Redesigning a nanobody against a bacterial 3-hydroxyacyl-ACP dehydratase

The nanobody covers a patch of β-strands and adjoining loops on the surface of 3-hydroxyacyl-ACP dehydratase, an enzyme of bacterial fatty acid synthesis. Acidic and basic side chains lie there among methionines and leucines. All structures and binding changes described here are predictions of a computational model, not experimental observations.

Target sequence: MVTVDIEELLPHRNGMKLIDSIIEVDKEGAVSKATVTEKWPLIEGGSINPIVLIELVAQTAGICIGWEEHKKKGGNIKGKGWLAGVKEARFYCESIPLDSQIMTEVRRVFDFENYHEILGMIRVDGELVGKVSVQIVKSVPG

Starting nanobody: QVQLVESGGGLVQPGRSLRLSCAASGYTFGFSSMAWYRQAPGKQRELVASIYGDEPPKYADSVKGRFTISRDNGKNTVYLQMNSLKPEDTAVYYCNVFDDEYWGQGTQVTVSS

Structure prediction before any mutation:
């Protein structure tokens, strides 16, 4: 169980934090847990549109990338990064209900300088509901 | 680079047992999805057993009560204990992790008199 503060690993995210806890993280990947609440974006009729899973993957990827920086720099992460694109997104469900517990696993699949491609697999109740590959670009840390 | 290497297959008589192993390198287990699939000649690849996180393992109906999936995260290894083998279990068995992303090359299991 990881004990590092999530906010410390995601210093440049201004949107709503969706992730409740970090289950695992290392230099190659991360696993996060989140529970769907009424405050989540794109809530309609007691469920969310699966497109929100892209943001979950992006936030979990940021944890993975931020962990590597945290480990190298002894704690504080000063650099910025942003979602540059979505390389692929596949959804195997039409909606995800309120109170669903979502597990997101990401792994680094390509790195070049400040550019990273991260593949995420998203599960609800053990069932795969999405596969999302994101492209993240970081600014050079000062 | 993630690599999966299966072992433990072979030729055995009906009613006997085999234990398959899948050793991973470049991949740290944990809460990842890990599974065994099999493919018999002329058939589609089918799920045999899977483990995900802390959830109970899942099994195909045809193997329930005979096969047991387990894992040892300290050794980065997933296992399939196959008891009471039947000729219908003859197949190439594949290890799979991170859902459909990483696969081993397979190990042959042949059950015949």
């Amino acid at each position: 169980m990881v004990t590092v503060d999530i906010e410390e690993l995601l210093p440049h995210r201004n949107g709503m934090k969706l992730i409740d806890s970090i289950i695992e993280v290392d230099k190659e990947g991360a696993v996060s847990k989140a529970t769907v609440t009424e405050k989540w974006p794109l809530i309609e009729g007691g469920s969310i549109n699966p497109i929100v899973l892209i943001e979950l993957v992006a936030q979990t990827a940021g944890i993975c990338i931020g962990w590597e920086e945290h480990k190298k720099k002894g704690g504080n992460i000063k650099g910025k990064g942003w979602l540059a694109g979505v390389k692929e997104a596949r959804f195997y469900c039409e909606s995800i209900p309120l109170d669903s517990q979502i597990m997101t696993e990401v792994r680094r699949v390509f790195d070049f300088e400040n550019y990273h491609e991260i593949l995420g697999m998203i599960r609800v109740d053990g069932e795969l509901v999405g596969k999302v590959s994101v492209q993240i670009v970081k600014s050079v840390p000062g | 680079q993630v690599q999966l290497v299966e072992s433990g297959g072979g030729l055995v008589q009906p009613g006997r047992s085999l234990r398959l192993s899948c050793a991973a390198s470049g991949y740290t287990f944990g809460f990842s999805s890990m599974a065994w699939y099999r493919q018999a000649p002329g058939k589609q690849r089918e799920l045999v057993a899977s483990i995900y996180g802390d959830e109970p393992p899942k099994y195909a109906d045809s193997v329930k009560g005979r096969f047991t999936i387990s894992r040892d995260n300290g050794k980065n290894t997933v296992y399939l204990q196959m008891n009471s083998l039947k000729p219908e279990d003859t197949a190439v068995y594949y290890c799979n992790v991170f859902d459909d992303e990483y696969w081993g090359q397979g190990t042959q299991v042949t059950v015949s008199s």

Numbering runs sequentially along each chain and follows no antibody scheme. The binder uses all three of its variable loops: CDR1 meets target Ile23, Glu24, Glu105 and Arg107, CDR2 lies against Met103 and Arg123, and CDR3 covers Leu119, Met121 and Leu128. Each design makes replacements in the template, the best binder so far, and is compared with it.

1. With Thr28Ser + Gly30Ser + Asp99Ser in place, the binder is predicted to bind about as well as before. Binder position 28 remains marginal, while Ser30 gains a hydrogen bond to target Glu24. Binder Ser99 still rests on target Met121 and Leu128, but holds Arg123 by a hydrogen bond where the aspartate made a salt bridge. Gain and loss may offset each other. The starting nanobody remains the template.

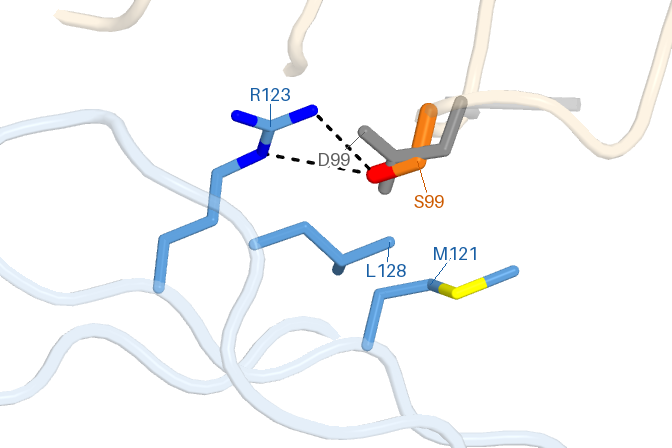
Asp99Ser beside target Met121, Arg123 and Leu128, with the old side chain gray, the new one orange and target residues blue. Here and below, any dashes link polar atoms that lie close in one sampled model; only those that persist from model to model count as bonds in the text.

2. When Gly26Phe + Phe31Ile + Tyr52Phe is modeled, the complex is greatly destabilized. In the template, binder Phe31 lies against target Ile23, Glu24 and Met103, Tyr52 against Met103, Arg123 and Gly126, and Gly26 grazes Glu28 and Arg107. The replacements remove a ring, remove a hydroxyl and add bulk, respectively. The model cannot place this variant reliably, so its contacts are unknown, and the design is dropped.

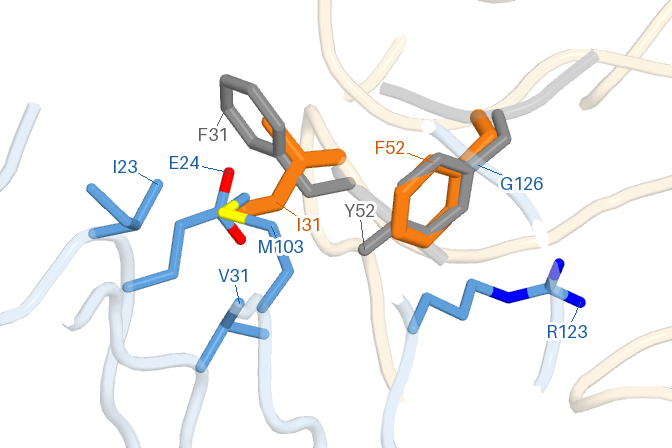
Phe31Ile and Tyr52Phe near target Ile23, Glu24, Met103 and Arg123.

3. Introduced into the template, Gly30His + Asp100Met impairs predicted binding. Binder Gly30 only brushes target Glu24, whereas Asp100 forms a salt bridge with target Lys131 that uncharged methionine cannot make. No dependable pose emerges to show whether that loss or the added histidine matters more, and neither is kept.

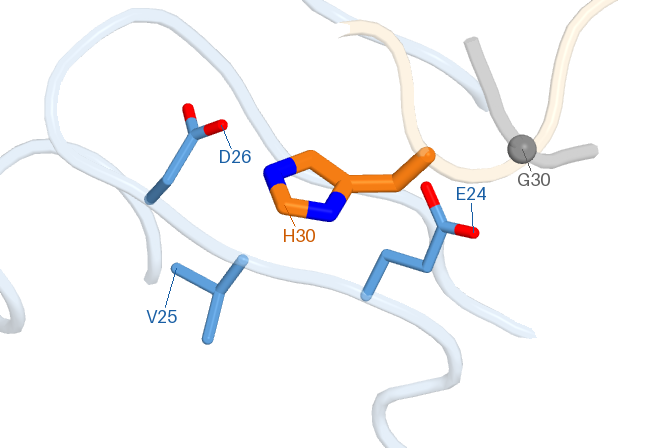
Gly30His, superimposed on the template pose, with target Glu24, Val25 and Asp26.

4. With Gly26Ala + Tyr52Arg in place, the binder is expected to bind far worse, and its position on the target becomes uncertain. Arginine replaces the binder ring that lies against target Met103 and Arg123, so repulsion from Arg123 is a possible cause. Alanine may also restrict the binder backbone at position 26. The template stands.

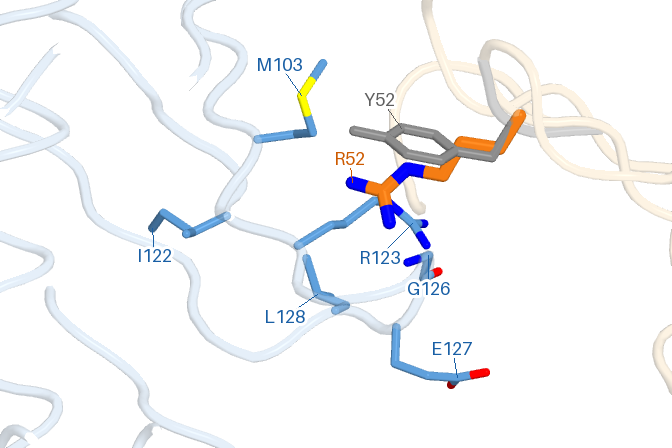
Tyr52Arg, superimposed on the template pose, with target Met103, Arg123 and Gly126.

5. Modeling Phe31Leu + Tyr102Gly destabilizes the complex. Leucine keeps binder position 31 hydrophobic but offers a different shape to target Ile23 and Met103. Binder Tyr102 makes only glancing contact with target Arg107 and Val109, though glycine there could loosen CDR3. Without a trustworthy pose, the contacts cannot settle the cause, and the design is set aside.

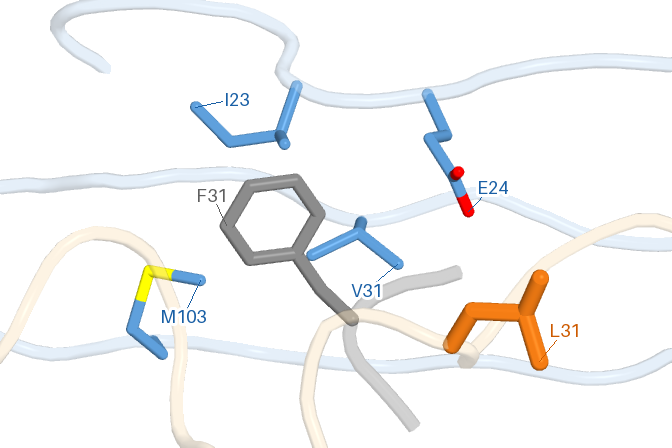
Phe31Leu near target Ile23, Glu24, Val31 and Met103.

6. Gly30Ser + Phe98Pro + Tyr102Leu severely impairs predicted binding and leaves no reliable pose. Binder Phe98 normally spreads across target Glu105, Val106, Arg107, Leu119 and Met121, while positions 30 and 102 are peripheral. Proline removes that broad ring and constrains the backbone. Since Ser30 is tolerated in design 1, suspicion falls on the CDR3 replacements. None is carried forward.

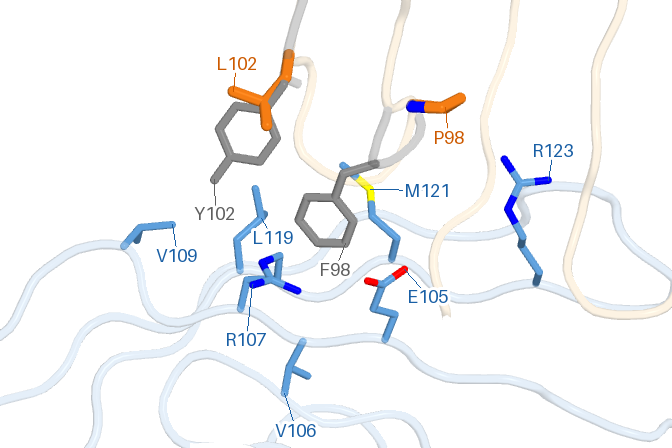
Phe98Pro and Tyr102Leu, superimposed on the template pose, with target Glu105, Arg107, Val109, Leu119 and Met121.

7. With Tyr27His + Ser32Pro in place, the binder is predicted to bind worse. Binder Tyr27 and Ser32 both hydrogen-bond to target Glu105, and Tyr27 also leans on Arg107. Histidine has a shorter reach and proline has no hydrogen-bond donor, so both links may be lost, although the variant cannot be positioned well enough to tell. The template is unchanged.

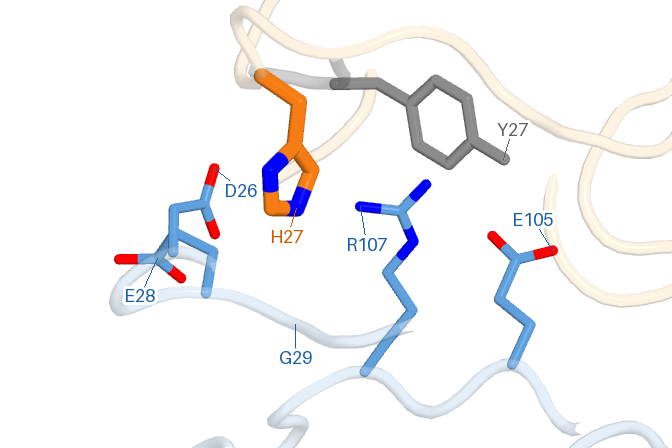
Tyr27His near target Asp26, Glu28, Glu105 and Arg107.

8. When Gly30Lys + Phe98Lys + Tyr102Ile is modeled, the complex is destabilized and its geometry is unresolved. Binder Lys98 substitutes a flexible, charged chain for the ring on target Leu119 and Met121, near the positive Arg107. Lysine at binder position 30 could in principle suit target Glu24, but any benefit is hidden in this combination, which is discarded.

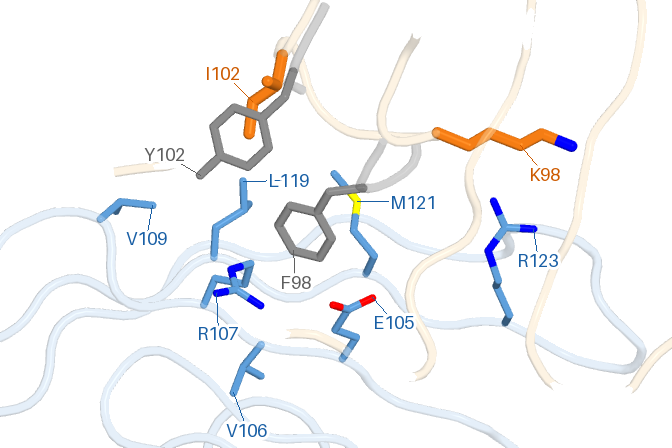
Phe98Lys and Tyr102Ile, superimposed on the template pose, with target Glu105, Arg107, Val109, Leu119 and Met121.

9. Introducing Tyr52Ser + Phe98Met greatly weakens predicted binding, with no credible pose. The binder gives up both the ring on target Met103 and Arg123 and the ring on Leu119 and Met121. Serine is much smaller than tyrosine, and methionine lacks the flat face of phenylalanine, so lost packing is a reasonable inference. The template keeps both rings.

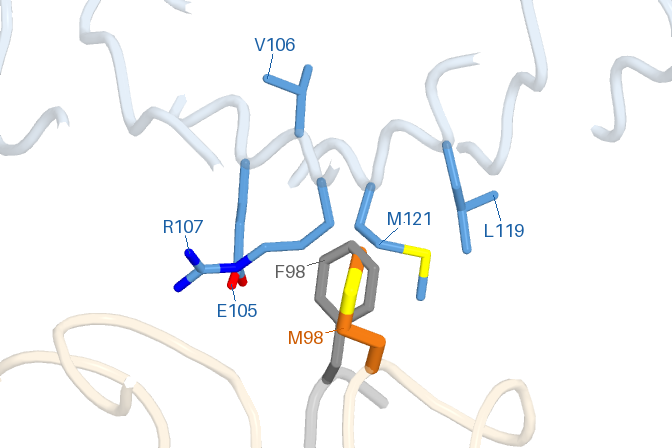
Phe98Met near target Glu105, Val106, Arg107, Leu119 and Met121.

10. With Phe31Lys + Ser32Lys in place, the binder is predicted to bind better. Binder Ser32 offered a hydrogen bond to target Glu105; the longer, positive Lys32 forms salt bridges with Glu24 and Asp26 and lies along Val31 and Glu105. Binder Lys31 gives up target Met103 but retains the packing on Ile23 and Glu24 and the backbone hydrogen bond to Glu24.

The surroundings adjust too. Binder Gly26, Thr28 and Ser33 gain backbone hydrogen bonds with target Arg107, Glu28 and Glu105, respectively. Binder Tyr27 leaves target Arg107, Tyr52 leaves Gly126, and Lys58 loses its salt bridge to Glu127. Matching positive charge to this acidic edge probably explains the gain, though the two lysines are not tested separately. This design becomes the template.

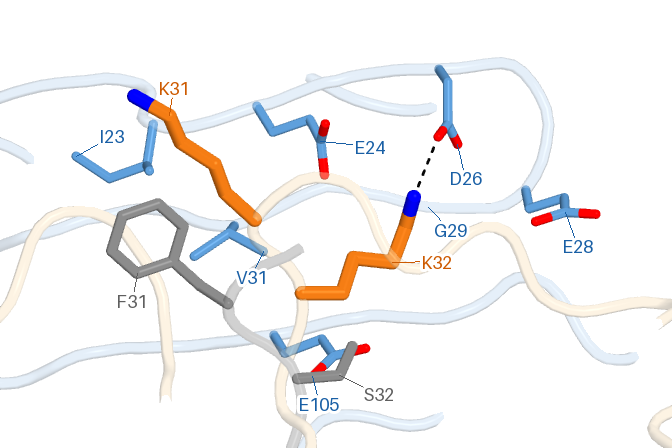
Phe31Lys and Ser32Lys near target Ile23, Glu24, Asp26, Val31 and Glu105.

11. Modeling Gly53Glu + Glu101Met strongly destabilizes the complex. Binder Glu101 lies on target Leu119 and Met121 and forms a salt bridge with Lys131; methionine could preserve the packing but not the charge pair. Binder Gly53 just reaches target Ile23 and Met103, where a carboxylate may fit poorly. No firm pose separates these explanations, and design 10 remains the template.

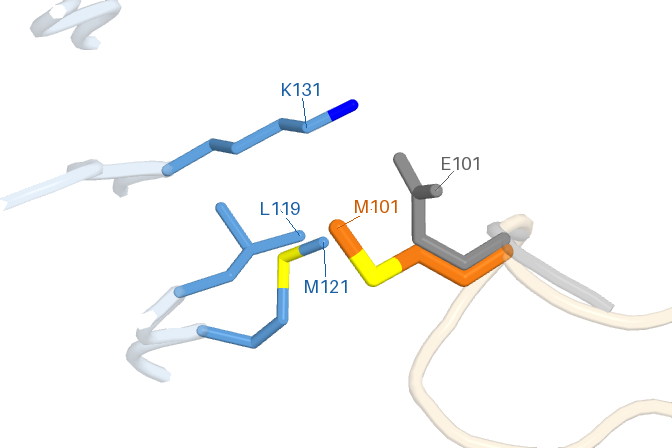
Glu101Met, superimposed on the template pose, with target Leu119, Met121 and Lys131.

12. Gly30Val + Phe98Leu sharply impairs predicted binding, and the variant cannot be placed with confidence. Leucine at binder position 98 is hydrophobic but may cover less of the surface between target Glu105 and Met121. Branched valine at binder position 30, beside target Glu24, could also strain CDR1. Neither is retained.

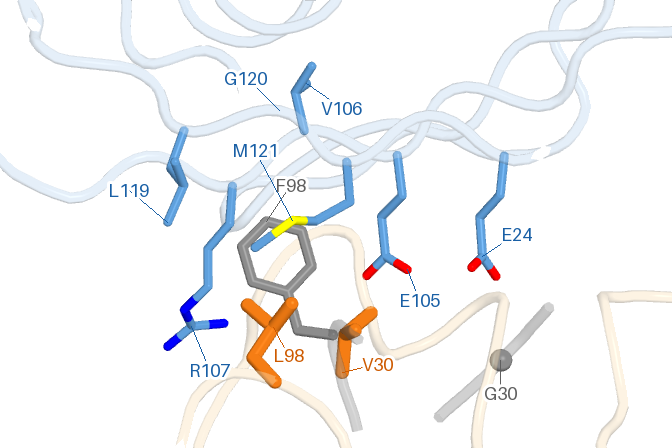
Phe98Leu and Gly30Val, superimposed on the template pose, with target Glu24, Glu105, Arg107, Leu119 and Met121.

13. With Gly30Arg + Gly53Ser in place, the binder is expected to bind much worse, and its pose is uncertain. Both binder glycines are only lightly in touch with the target, Gly30 at Glu24 and Gly53 at Ile23 and Met103, so lost contacts do not explain the result. Crowding or altered loop shape might. The template stands.

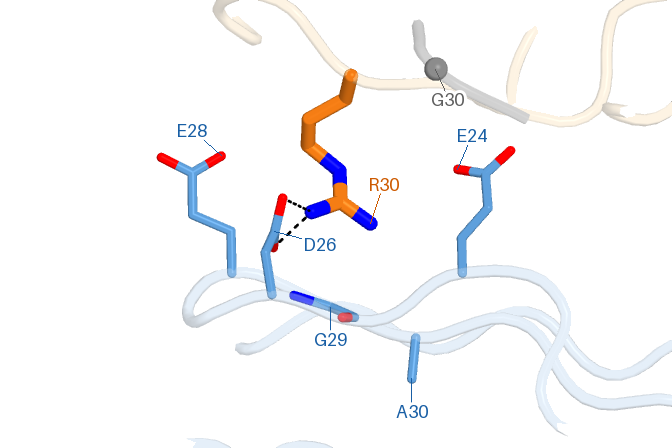
Gly30Arg near target Glu24, Asp26 and Glu28.

14. When Lys31Phe + Lys32Gly is modeled, the complex is destabilized. Binder Phe31 keeps the contact with target Ile23 and the backbone hydrogen bond to Glu24, but Gly32 has no side chain to bridge to Glu24 and Asp26. Binder Thr28 and Ser33 lose hydrogen bonds to target Glu28 and Glu105, and Tyr52 leaves Val31. New contacts, from binder Tyr27 to target Arg107, Ser33 to Arg123 and Tyr52 to the Met103 backbone, apparently do not compensate. The result supports a role for the Lys32 salt bridges, and both lysines stay.

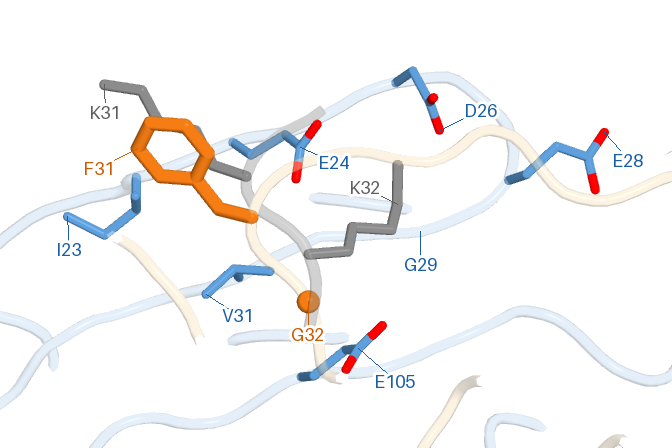
Lys31Phe and Lys32Gly near target Ile23, Glu24, Asp26, Val31 and Glu105.

15. Introduced into the template, Gly30His + Phe98Met greatly impairs predicted binding and yields no dependable pose. Histidine adds bulk near target Glu24, and methionine again replaces the binder ring on target Leu119 and Met121. Each has appeared in a weaker design with a different partner, so neither can be singled out. The template is unchanged.

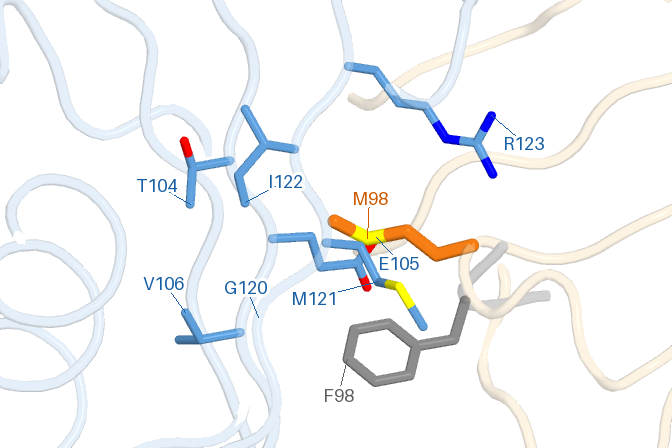
Phe98Met near target Glu105, Val106, Met121 and Arg123.

16. With Thr28Ser + Phe29Leu + Asp99Ser in place, the binder is predicted to bind far better. In the template, binder Asp99 forms a salt bridge with target Arg123 but also sits close to the like-charged Glu105. Neutral Ser99 hydrogen-bonds to both, adds a backbone hydrogen bond with Glu105 and still rests on Met121 and Leu128. Binder Ser28 loses the backbone hydrogen bond to target Glu28, and Leu29, like the phenylalanine before it, only skims Glu24.

Elsewhere, binder Tyr27 trades its hydrogen bond to target Glu105 for packing on Arg107, and Tyr102 gains a hydrogen bond to Arg107. Binder Lys32 leaves target Glu105, and Asp54 loses a salt bridge to Lys33. Relief of repulsion at position 99 is an attractive explanation, but design 1 also contains Thr28Ser and Asp99Ser and shows no predicted gain. The benefit may therefore depend on the CDR1 lysines, on Leu29 or on retaining Gly30. This design becomes the template.

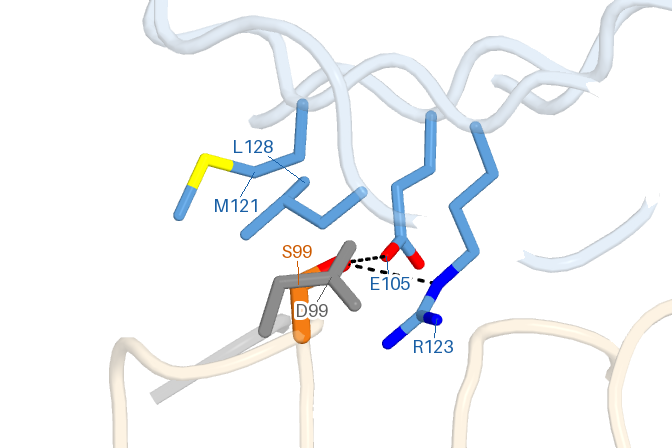
Asp99Ser near target Glu105, Met121, Arg123 and Leu128.

17. Modeling Phe98Leu + Asp100Gly markedly destabilizes the complex and leaves its arrangement unclear. Binder Asp100 now only grazes target Met121 and Leu128, so glycine sacrifices little direct contact, though it may make CDR3 floppier. Loss of the binder ring on target Glu105, Arg107, Leu119 and Met121 is the likelier cause, consistent with design 12. Design 16 remains the template.

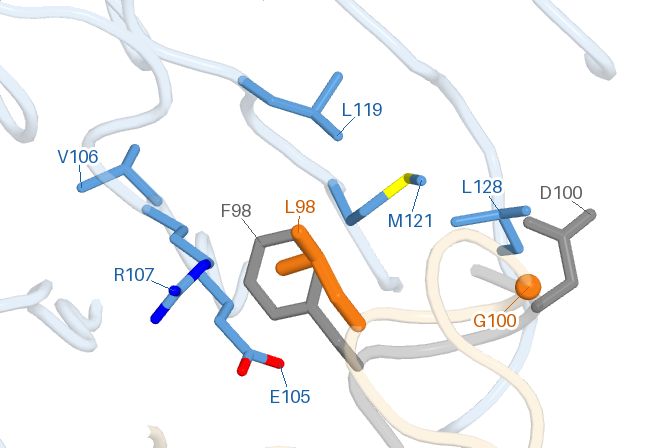
Phe98Leu and Asp100Gly near target Glu105, Arg107, Leu119, Met121 and Leu128.

18. Gly53Ser + Glu101Ile severely impairs predicted binding, with no reliable pose. Isoleucine might suit target Leu119, but it cannot make the salt bridge from binder position 101 to target Lys131. Binder Gly53, beside target Ile23 and Met103, is also replaced, as in designs 11 and 13, so either change could be responsible. Both are dropped.

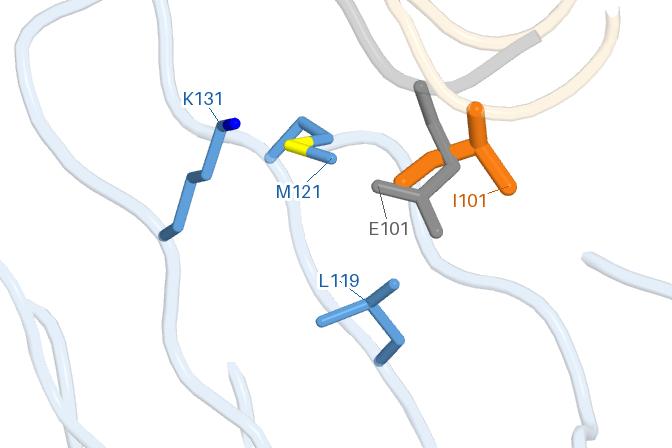
Glu101Ile near target Leu119, Met121 and Lys131.

The best binder overall is design 16, which carries Thr28Ser + Phe29Leu + Phe31Lys + Ser32Lys + Asp99Ser. It is predicted to bind far better than the starting nanobody, although its modeled interface is only moderately certain.

Final sequence: QVQLVESGGGLVQPGRSLRLSCAASGYSLGKKSMAWYRQAPGKQRELVASIYGDEPPKYADSVKGRFTISRDNGKNTVYLQMNSLKPEDTAVYYCNVFSDEYWGQGTQVTVSS

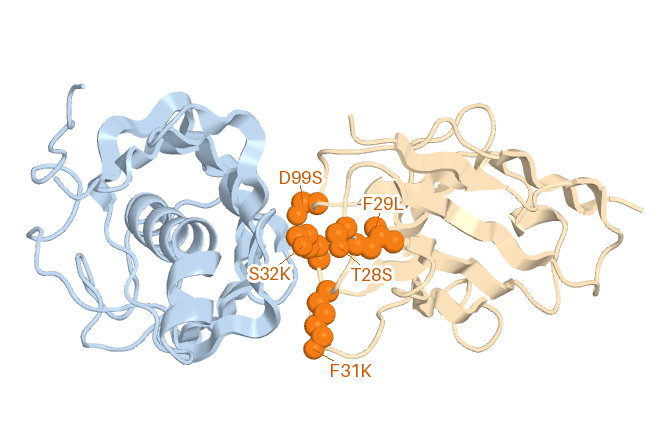
The final complex, with the target pale blue, the binder pale orange and side chains that differ from the start shown as orange spheres.

Against this target, the predictions favor aromatic packing at the center with matched charges around it. Binder Phe98 covers target Glu105 through Arg107 together with Leu119 and Met121, while Tyr52 covers Val31, Met103, Glu105 and Arg123. At the edges, they favor a long positive side chain at binder position 32, paired with target Glu24 and Asp26 and accompanied by Lys31, and an acidic one at 101 facing target Lys131. Small hydroxyl side chains suit binder positions 33 and 99 in the final design: both hydrogen-bond to target Glu105, and Ser99 also to Arg123. Binder Tyr27 and Tyr102 lie against target Arg107.

The predictions disfavor replacing the rings at binder positions 52 and 98, even conservatively, removing the charge at 101, adding side chains at Gly26 or Gly53, and going larger than serine at 30. Because every replacement is tested in combination, these preferences remain inferences.